Designing a nanobody against a DUF493 domain-containing protein

The target is a DUF493 domain-containing protein from Cytophagales, possibly just one domain of it: MDQSTDSFKEKLDNTHSFPTLYVFKFIVKPDQVNEIEKLFPKHEVTQKSSSGGKYVSTTVKIMAASSQEIIDHYQEAAKIEGIISL

The starting nanobody, numbered sequentially along its chain, is: QVQLVESGGGLVQPGGSLRLSCAASGSTSSPDVMGWYRQAPGKQRELVAHITITGFPVYADSVKGRFTISRDNAKNTVYLQMNSLKPEDTAVYYCNEVRERAIGPGSPITEITISWGQGTQVTVSS

Modelled complex:
């Protein structure tokens, strides 16, 4: 049903040896940073503001055990309205 | 200065298919994200789909299972394959790209640039 996710999973499996350090980046509005924190409750979420203050770039580093773990995090994050996954 | 040019729009009957393309020029590097948004008359622009440089796609719920986004990083081009089109899909479709550039080490500020194309009309009508 999600055909492009299967292609992404193959790319992750072909380019990484798990477990691996994986860096997530998400652009959200300032009032959505807490939603990122809730998705990654055991990891530090570092933040940088855009120059106009309209957006926050959030960075989370995890030790990912598998490509599916990475995909699961992206799919959970995609539920946040207006999120841009980098 | 990045320029985005959309193509592939048109008139199609319900249940039909269209393939949109959008090429970015004016930069030698690939953007972090490329995407498609749409705007129907009297409505706000809404996300249809976007895709990261590494190939992870995000779709609006209304298009999941019917639309497929892809990108060719060598050509800085994003595509939208639209199947099973409905009259509700009628809109101007806009391509965009997103870039993030660090300003300096340790800076609490980052540069986020969003660039938009001019749009291509998709009309689904019997």
């Amino acid at each position: 049903m999600d055909q492009s996710t299967d292609s992404f999973k193959e790319k992750l499996d072909n380019t990484h040896s798990f477990p691996t350090l994986y860096v997530f980046k998400f652009i959200v509005k300032p009032d959505q940073v807490n939603e990122i924190e809730k998705l990654f409750p055991k990891h530090e979420v570092t933040q940088k503001s855009s120059s106009g203050g309209k957006y926050v770039s959030t960075t989370v580093k995890i030790m990912a055990a598998s490509s599916q773990e990475i995909i699961d995090h992206y799919q959970e994050a995609a539920k946040i309205e207006g999120i841009i996954s980098l | 200065q990045v320029q985005l040019v959309e193509s592939g729009g048109g008139l199609v009957q319900p249940g039909g298919s269209l393939r949109l393309s959008c090429a970015a020029s004016g930069s030698t590097s690939s953007p972090d994200v490329m995407g498609w948004y749409r705007q129907a008359p009297g409505k706000q622009r809404e996300l249809v789909a976007h895709i990261t440089i590494t190939g992870f796609p995000v779709y609006a719920d209304s298009v999941k299972g019917r639309f497929t986004i892809s990108r060719d990083n060598a050509k800085n081009t994003v595509y939208l394959q639209m199947n099973s089109l409905k009259p509700e899909d009628t809109a101007v479709y806009y391509c965009n790209e997103v870039r993030e550039r660090a300003i300096g080490p340790g800076s609490p500020i980052t540069e986020i640039t969003i660039s938009w194309g001019q749009g291509t009309q998709v009309t689904v009508s019997s």

All structures and binding effects here are computational predictions, with no experimental measurements behind them.

The first design, Thr54Gly/Pro57Ala, ranks better than the starting nanobody and becomes the baseline. In CDR2, Thr54 makes a backbone hydrogen bond with target Lys11 and Pro57 rests against target Ser4, whereas their replacements only graze the target. The contacts do not explain the gain, though added loop flexibility may contribute.

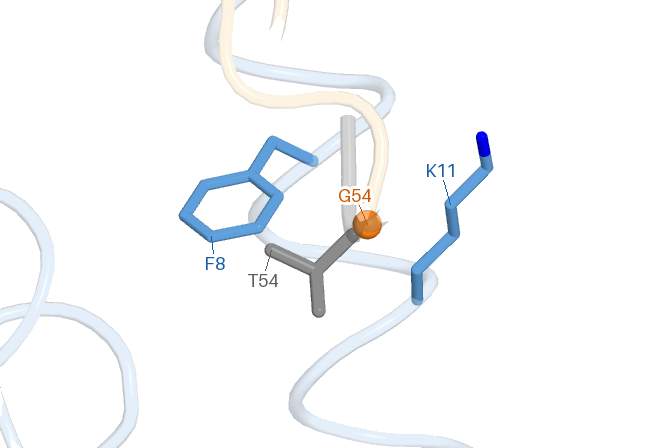
Thr54Gly is shown near target Phe8 and Lys11, with the old side chain gray, the new one orange and target residues blue. The close-ups each come from a single predicted structure, whose polar contacts are dashed; the text follows the consensus of the predictions, so the two can differ.

Val33Met/Gly54Tyr/Pro108Leu is predicted to bind far more weakly than the baseline. In CDR1, Val33 packs against target Ile84 and Leu86, but methionine keeps only Ile84. Tyr54 adds bulk without firm contact, and in CDR3, Leu108 loses proline's backbone hydrogen bond to target Ser49. Either loss could matter.

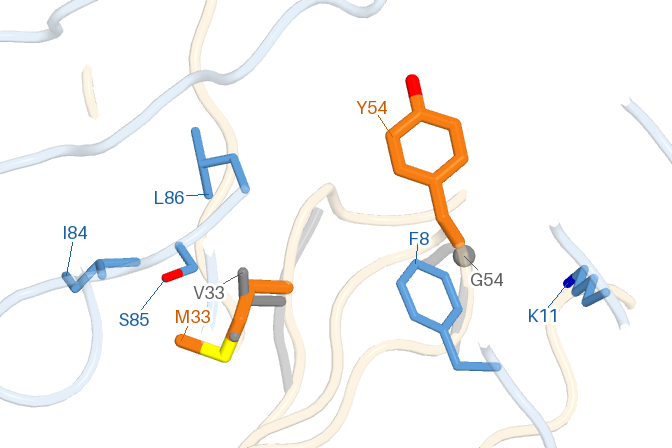
Val33Met and Gly54Tyr are shown with target Phe8, Lys11, Ile84, Ser85 and Leu86.

Thr52Val/Ile114Tyr ranks much worse, and the complex cannot be modelled reliably. In the baseline, Thr52 lies against target Leu86 and Ile114 against target Tyr55. Removing a hydroxyl at one site or fitting a ring into the other might be responsible.

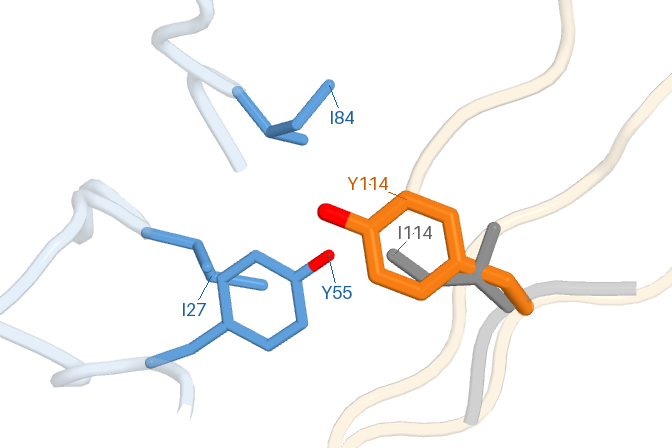
Ile114Tyr is shown with target Ile27, Tyr55 and Ile84.

Ser107Val/Ile109Val is inferior by the score. Binder position 107 brushes target Lys48 both before and after, and Val109 still packs against target Ser51, as isoleucine does. These nearly unchanged CDR3 contacts leave the decline unexplained.

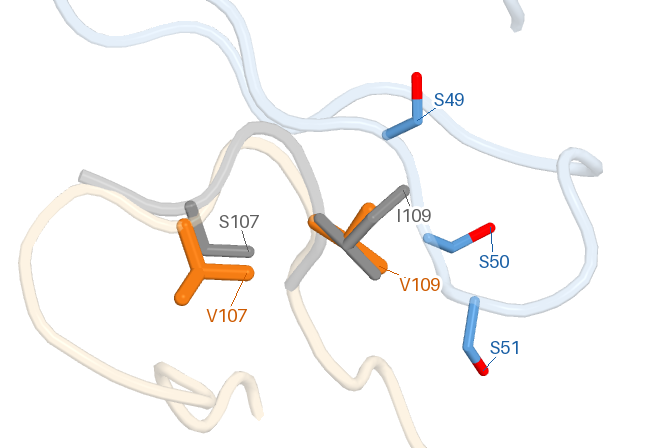
Ile109Val and Ser107Val are shown with target Ser49, Ser50 and Ser51.

Phe56Tyr/Pro105Glu ranks about level with the baseline, which stays in place. Tyr56 sits against target Phe8 and Tyr74 just as phenylalanine does, so this aromatic patch appears to tolerate an added hydroxyl. Binder position 105 has no lasting target contact in either form.

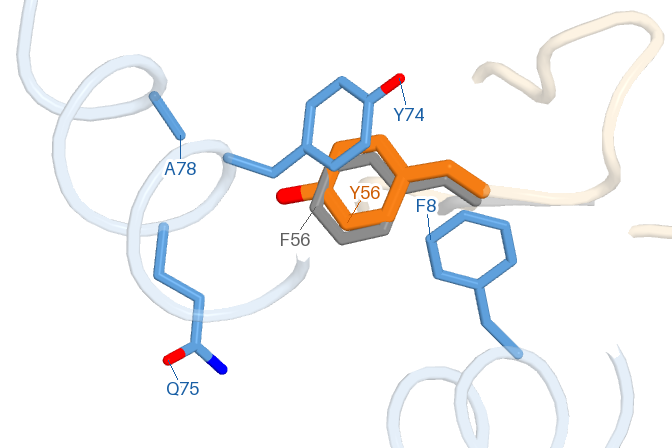
Phe56Tyr is shown with target Phe8, Tyr74, Gln75 and Ala78.

Val33Leu/Ala57Leu is expected to hurt greatly. Leu57 gains packing against target Ser4, but Leu33 only skims target Ile84, Ser85 and Leu86, and binder Glu100 also loses its packing on Leu86. Together with the methionine design, this suggests that position 33 suits a compact side chain that branches near the backbone.

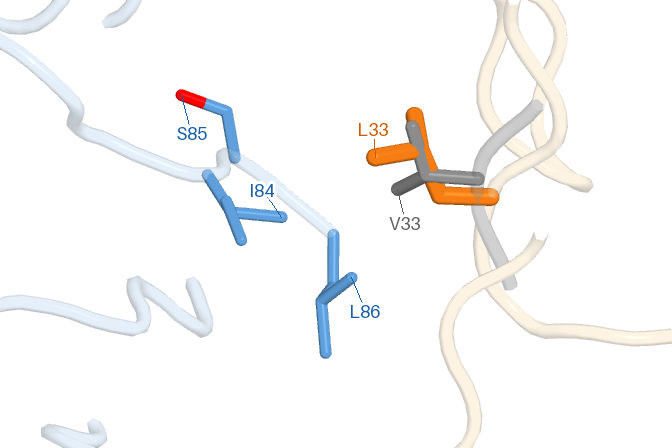
Val33Leu is shown with target Ile84, Ser85 and Leu86.

His50Tyr/Ile112Met ranks far worse and yields no dependable binding arrangement. In the baseline, binder His50 only brushes target Ile83 and Ile84, while Ile112 nestles against target Ile27, Ser50 and Tyr55. A larger ring could crowd the first site, or flexible methionine could fit the second poorly.

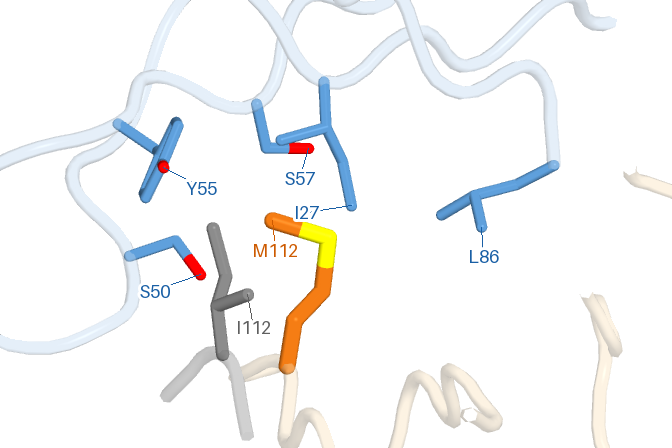
Ile112Met is shown with target Ile27, Ser50, Tyr55, Ser57 and Leu86.

Phe56Leu/Thr110Ser/Ile112Val is predicted to bind much more weakly, again without a trustworthy pose. It removes the aromatic ring from binder position 56 and trims Ile112. It also trims Thr110, which packs on target Lys48 and forms backbone hydrogen bonds with target Ser49 and Ser51. This design alone cannot separate the effects.

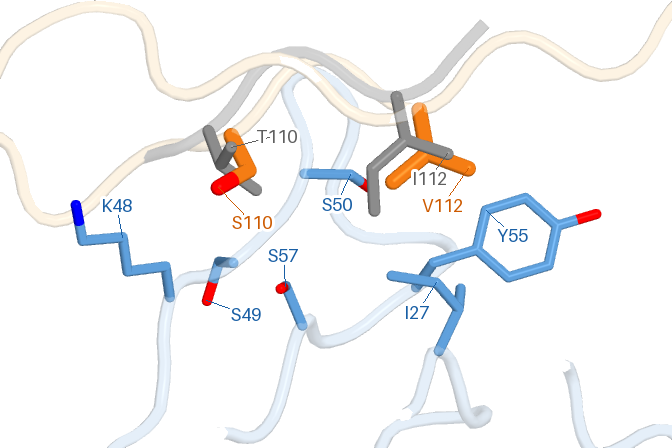
Thr110Ser and Ile112Val are shown with target Ile27, Lys48, Ser49, Ser50, Tyr55 and Ser57.

Ala57Gln/Glu100Asp is greatly inferior by the score, although Gln57 gains packing on target Ser4. Glu100, in CDR3, forms a salt bridge with target Lys25. Aspartate keeps the hydrogen bond to target Ser57 and the packing on target Leu86, but loses that bridge. It has the same charge and is one carbon shorter, so reach probably matters.

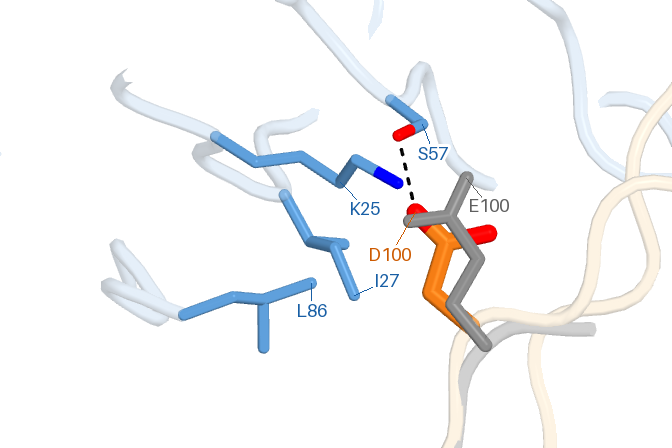
Glu100Asp is shown with target Lys25, Ile27, Ser57 and Leu86.

Asp32Asn/Val33Thr/Ile114Glu is expected to help, and all three mutations enter the baseline. Thr33 keeps valine's shape and its packing on target Ile84, and trades packing on target Leu86 for a hydrogen bond to the backbone of target Ser85. Asn32 still just grazes Leu86, while Glu114 loosens contact with target Tyr55. Elsewhere, binder Thr52 gains packing on Ser85 and Phe56 on target Gln75, while Glu100 loses it on Leu86. The new hydrogen bond is a plausible contributor, but its effect is not isolated.

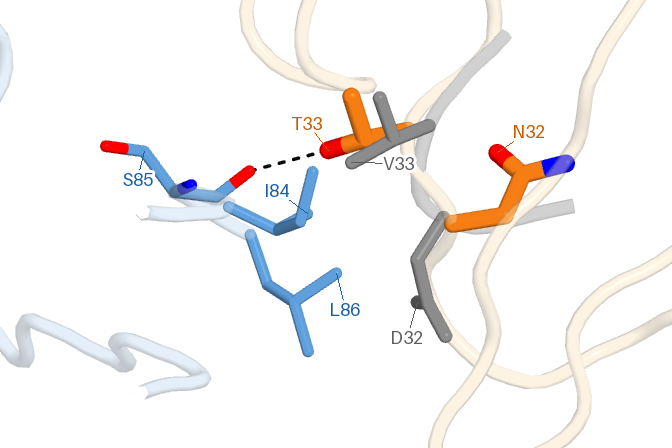
Val33Thr and Asp32Asn are shown with target Ile84, Ser85 and Leu86.

Gly54Ser/Glu100Asn/Ile109Val ranks far below the new baseline, with no reliable placement on the target. Neutral Asn100 cannot form glutamate's salt bridge to target Lys25, which makes it a likely cause. Ser54, near target Phe8 and Lys11 in the baseline arrangement, and the shorter Val109 may also contribute.

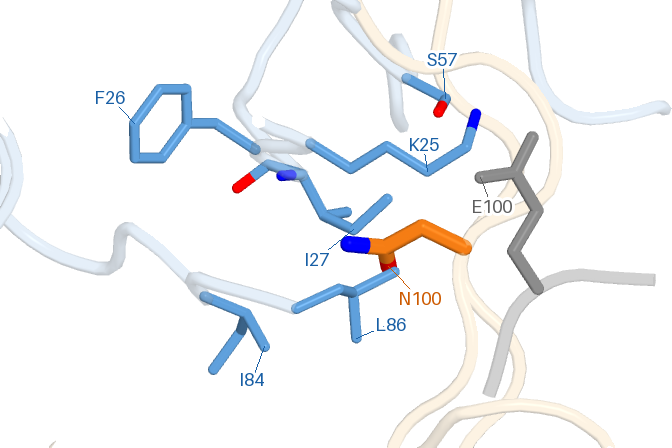
Glu100Asn is laid onto the earlier design's pose, with target Lys25, Phe26, Ile27, Ser57, Ile84 and Leu86.

Ile109Thr/Thr110Ser is expected to make little difference and is not kept. Thr109 packs on target Ser49 instead of Ser51. Ser110 gives up contact with target Lys48 and Ser51 but holds its backbone hydrogen bond to Ser49. That pairing, which needs no particular side chain, may be enough here.

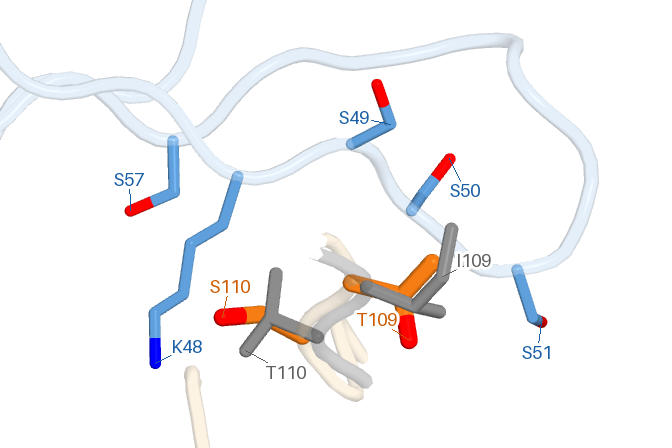
Thr110Ser and Ile109Thr are shown with target Lys48, Ser49, Ser50, Ser51 and Ser57.

Ala57Tyr/Glu100Tyr/Thr110Asp is predicted to bind more weakly, and the pose shifts. Binder Tyr57 packs on target Ser4 and Thr5 and hydrogen bonds to the Ser4 backbone. Tyr100 lies against target Lys25 and Leu86 with no salt bridge, and binder positions 108 and 110 both lose their backbone pairing with the target. New backbone hydrogen bonds involving binder Pro105 and Ser107 and target Lys25 apparently do not compensate.

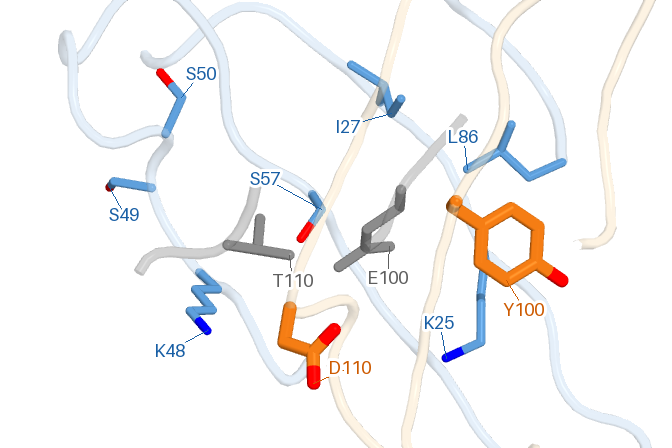
Glu100Tyr and Thr110Asp are shown with target Lys25, Ile27, Lys48, Ser49, Ser50, Ser57 and Leu86.

Ile53Asp/Phe56Tyr/Ile109Gln scores much like the baseline and does not replace it. Asp53 loses isoleucine's faint contact with target Lys11, and Gln109 no longer packs on target Ser51. Tyr56 retains target Phe8 and Tyr74, though not Gln75. Binder Glu114 gains a salt bridge to target Lys54, which may offset these losses.

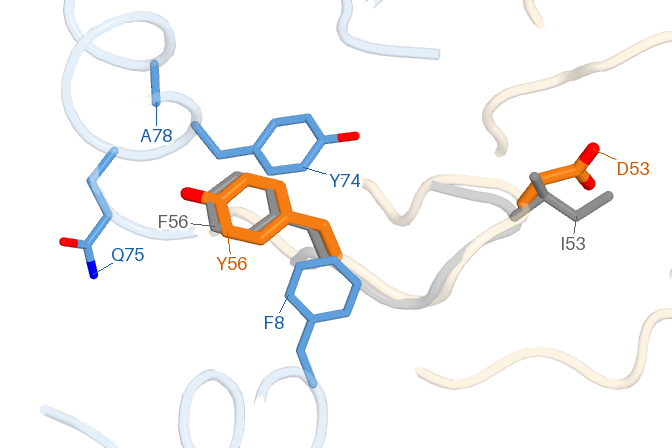
Phe56Tyr and Ile53Asp are shown with target Phe8, Tyr74, Gln75 and Ala78.

Thr110Arg/Ile112Ala ranks worse. Arg110 still packs on target Lys48, but its backbone now pairs with that residue instead of target Ser49 and Ser51, and binder Pro108 loses its bond to Ser49. Ala112 reaches target Ile27 but no longer Ser50 or Tyr55. Both the altered pairing and the reduced packing could contribute.

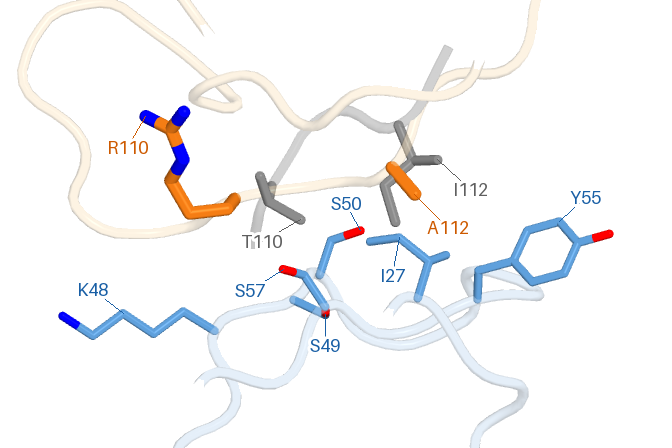
Thr110Arg and Ile112Ala are shown with target Ile27, Lys48, Ser49, Ser50, Tyr55 and Ser57.

Ile109Val/Ile112Val is predicted to bind about as tightly as the baseline, which is retained. Each valine preserves isoleucine's contacts, Val109 with target Ser51 and Val112 with target Ile27, Ser50 and Tyr55. Binder Glu114 again bridges to target Lys54. This tolerance suggests that the earlier declines with these valines involved the accompanying mutations.

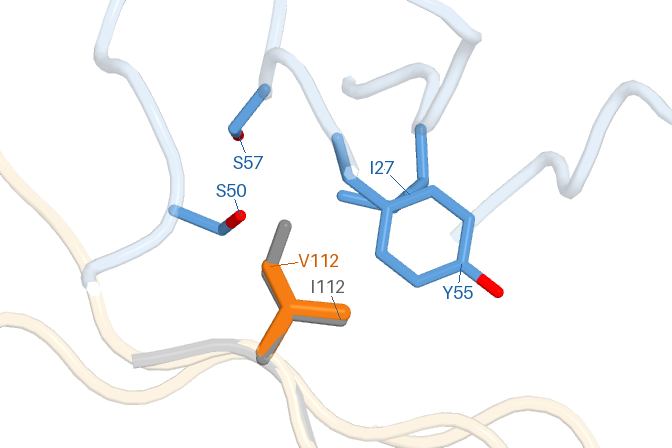
Ile112Val is shown with target Ile27, Ser50, Tyr55 and Ser57.

Gly55Glu/Ile112Glu is expected to hurt severely. Where binder Gly55 only grazes target Phe8, glutamate gains packing and a salt bridge with target Lys11. Glu112, however, loses target Ser50 and places a charge against target Ile27 and Tyr55. Stripping water from that charge is probably costly, though losing glycine's flexibility could matter too.

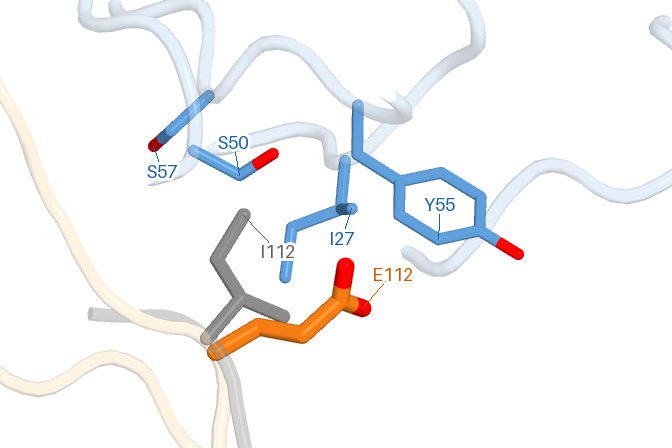
Ile112Glu is shown with target Ile27, Ser50, Tyr55 and Ser57.

Phe56Gly/Ser107Asp is inferior by the score. Phe56 packs against target Phe8, Tyr74 and Gln75, whereas glycine leaves only a trace of contact with Phe8. Asp107, like serine, merely brushes target Lys48. The missing ring is the likelier cause, despite new contacts from binder His50, Val58 and Tyr59.

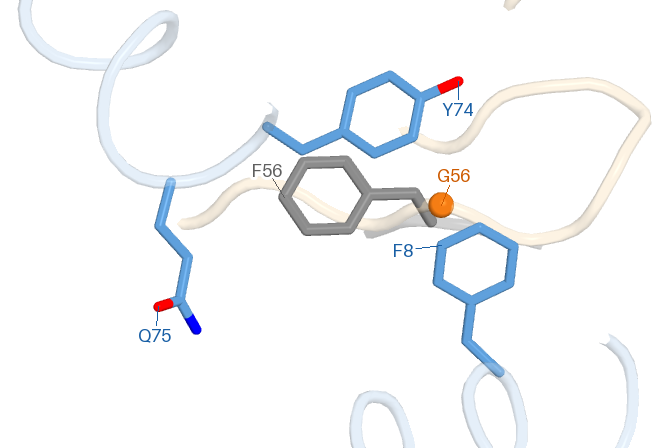
Phe56Gly is shown with target Phe8, Tyr74 and Gln75.

The best design overall carries Asp32Asn/Val33Thr/Thr54Gly/Pro57Ala/Ile114Glu. It ranks far better than the starting nanobody, and its interface is predicted with confidence. Its sequence is: QVQLVESGGGLVQPGGSLRLSCAASGSTSSPNTMGWYRQAPGKQRELVAHITIGGFAVYADSVKGRFTISRDNAKNTVYLQMNSLKPEDTAVYYCNEVRERAIGPGSPITEITESWGQGTQVTVSS

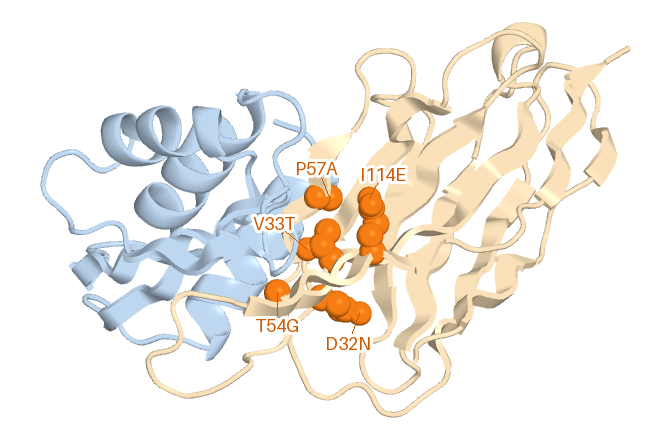
The whole final complex is shown with the target pale blue, the binder pale orange and side chains that differ from the start as orange spheres.

Against this target, the predictions favor glutamate at binder position 100, long enough to bridge to target Lys25 while hydrogen bonding to target Ser57. They favor an aromatic ring, phenylalanine or tyrosine, at binder position 56 against target Phe8 and Tyr74, and a branched hydrophobic residue, isoleucine or valine, at position 112 against target Ile27, Ser50 and Tyr55. Binder position 33 suits compact threonine, which packs on target Ile84 and bonds to the Ser85 backbone, with binder Thr52 and Val98 packing on the same stretch. Pro108 and a small hydroxyl-bearing residue at 110 keep CDR3 paired with the backbone of target Ser49, while position 109 is more permissive.

The predictions disfavor designs that shorten or neutralize binder Glu100, lengthen the side chain at 33, remove the ring at 56, put alanine or a charge at 112, or disturb the CDR3 backbone pairing. Because these mutations always come in combination, each preference remains an inference.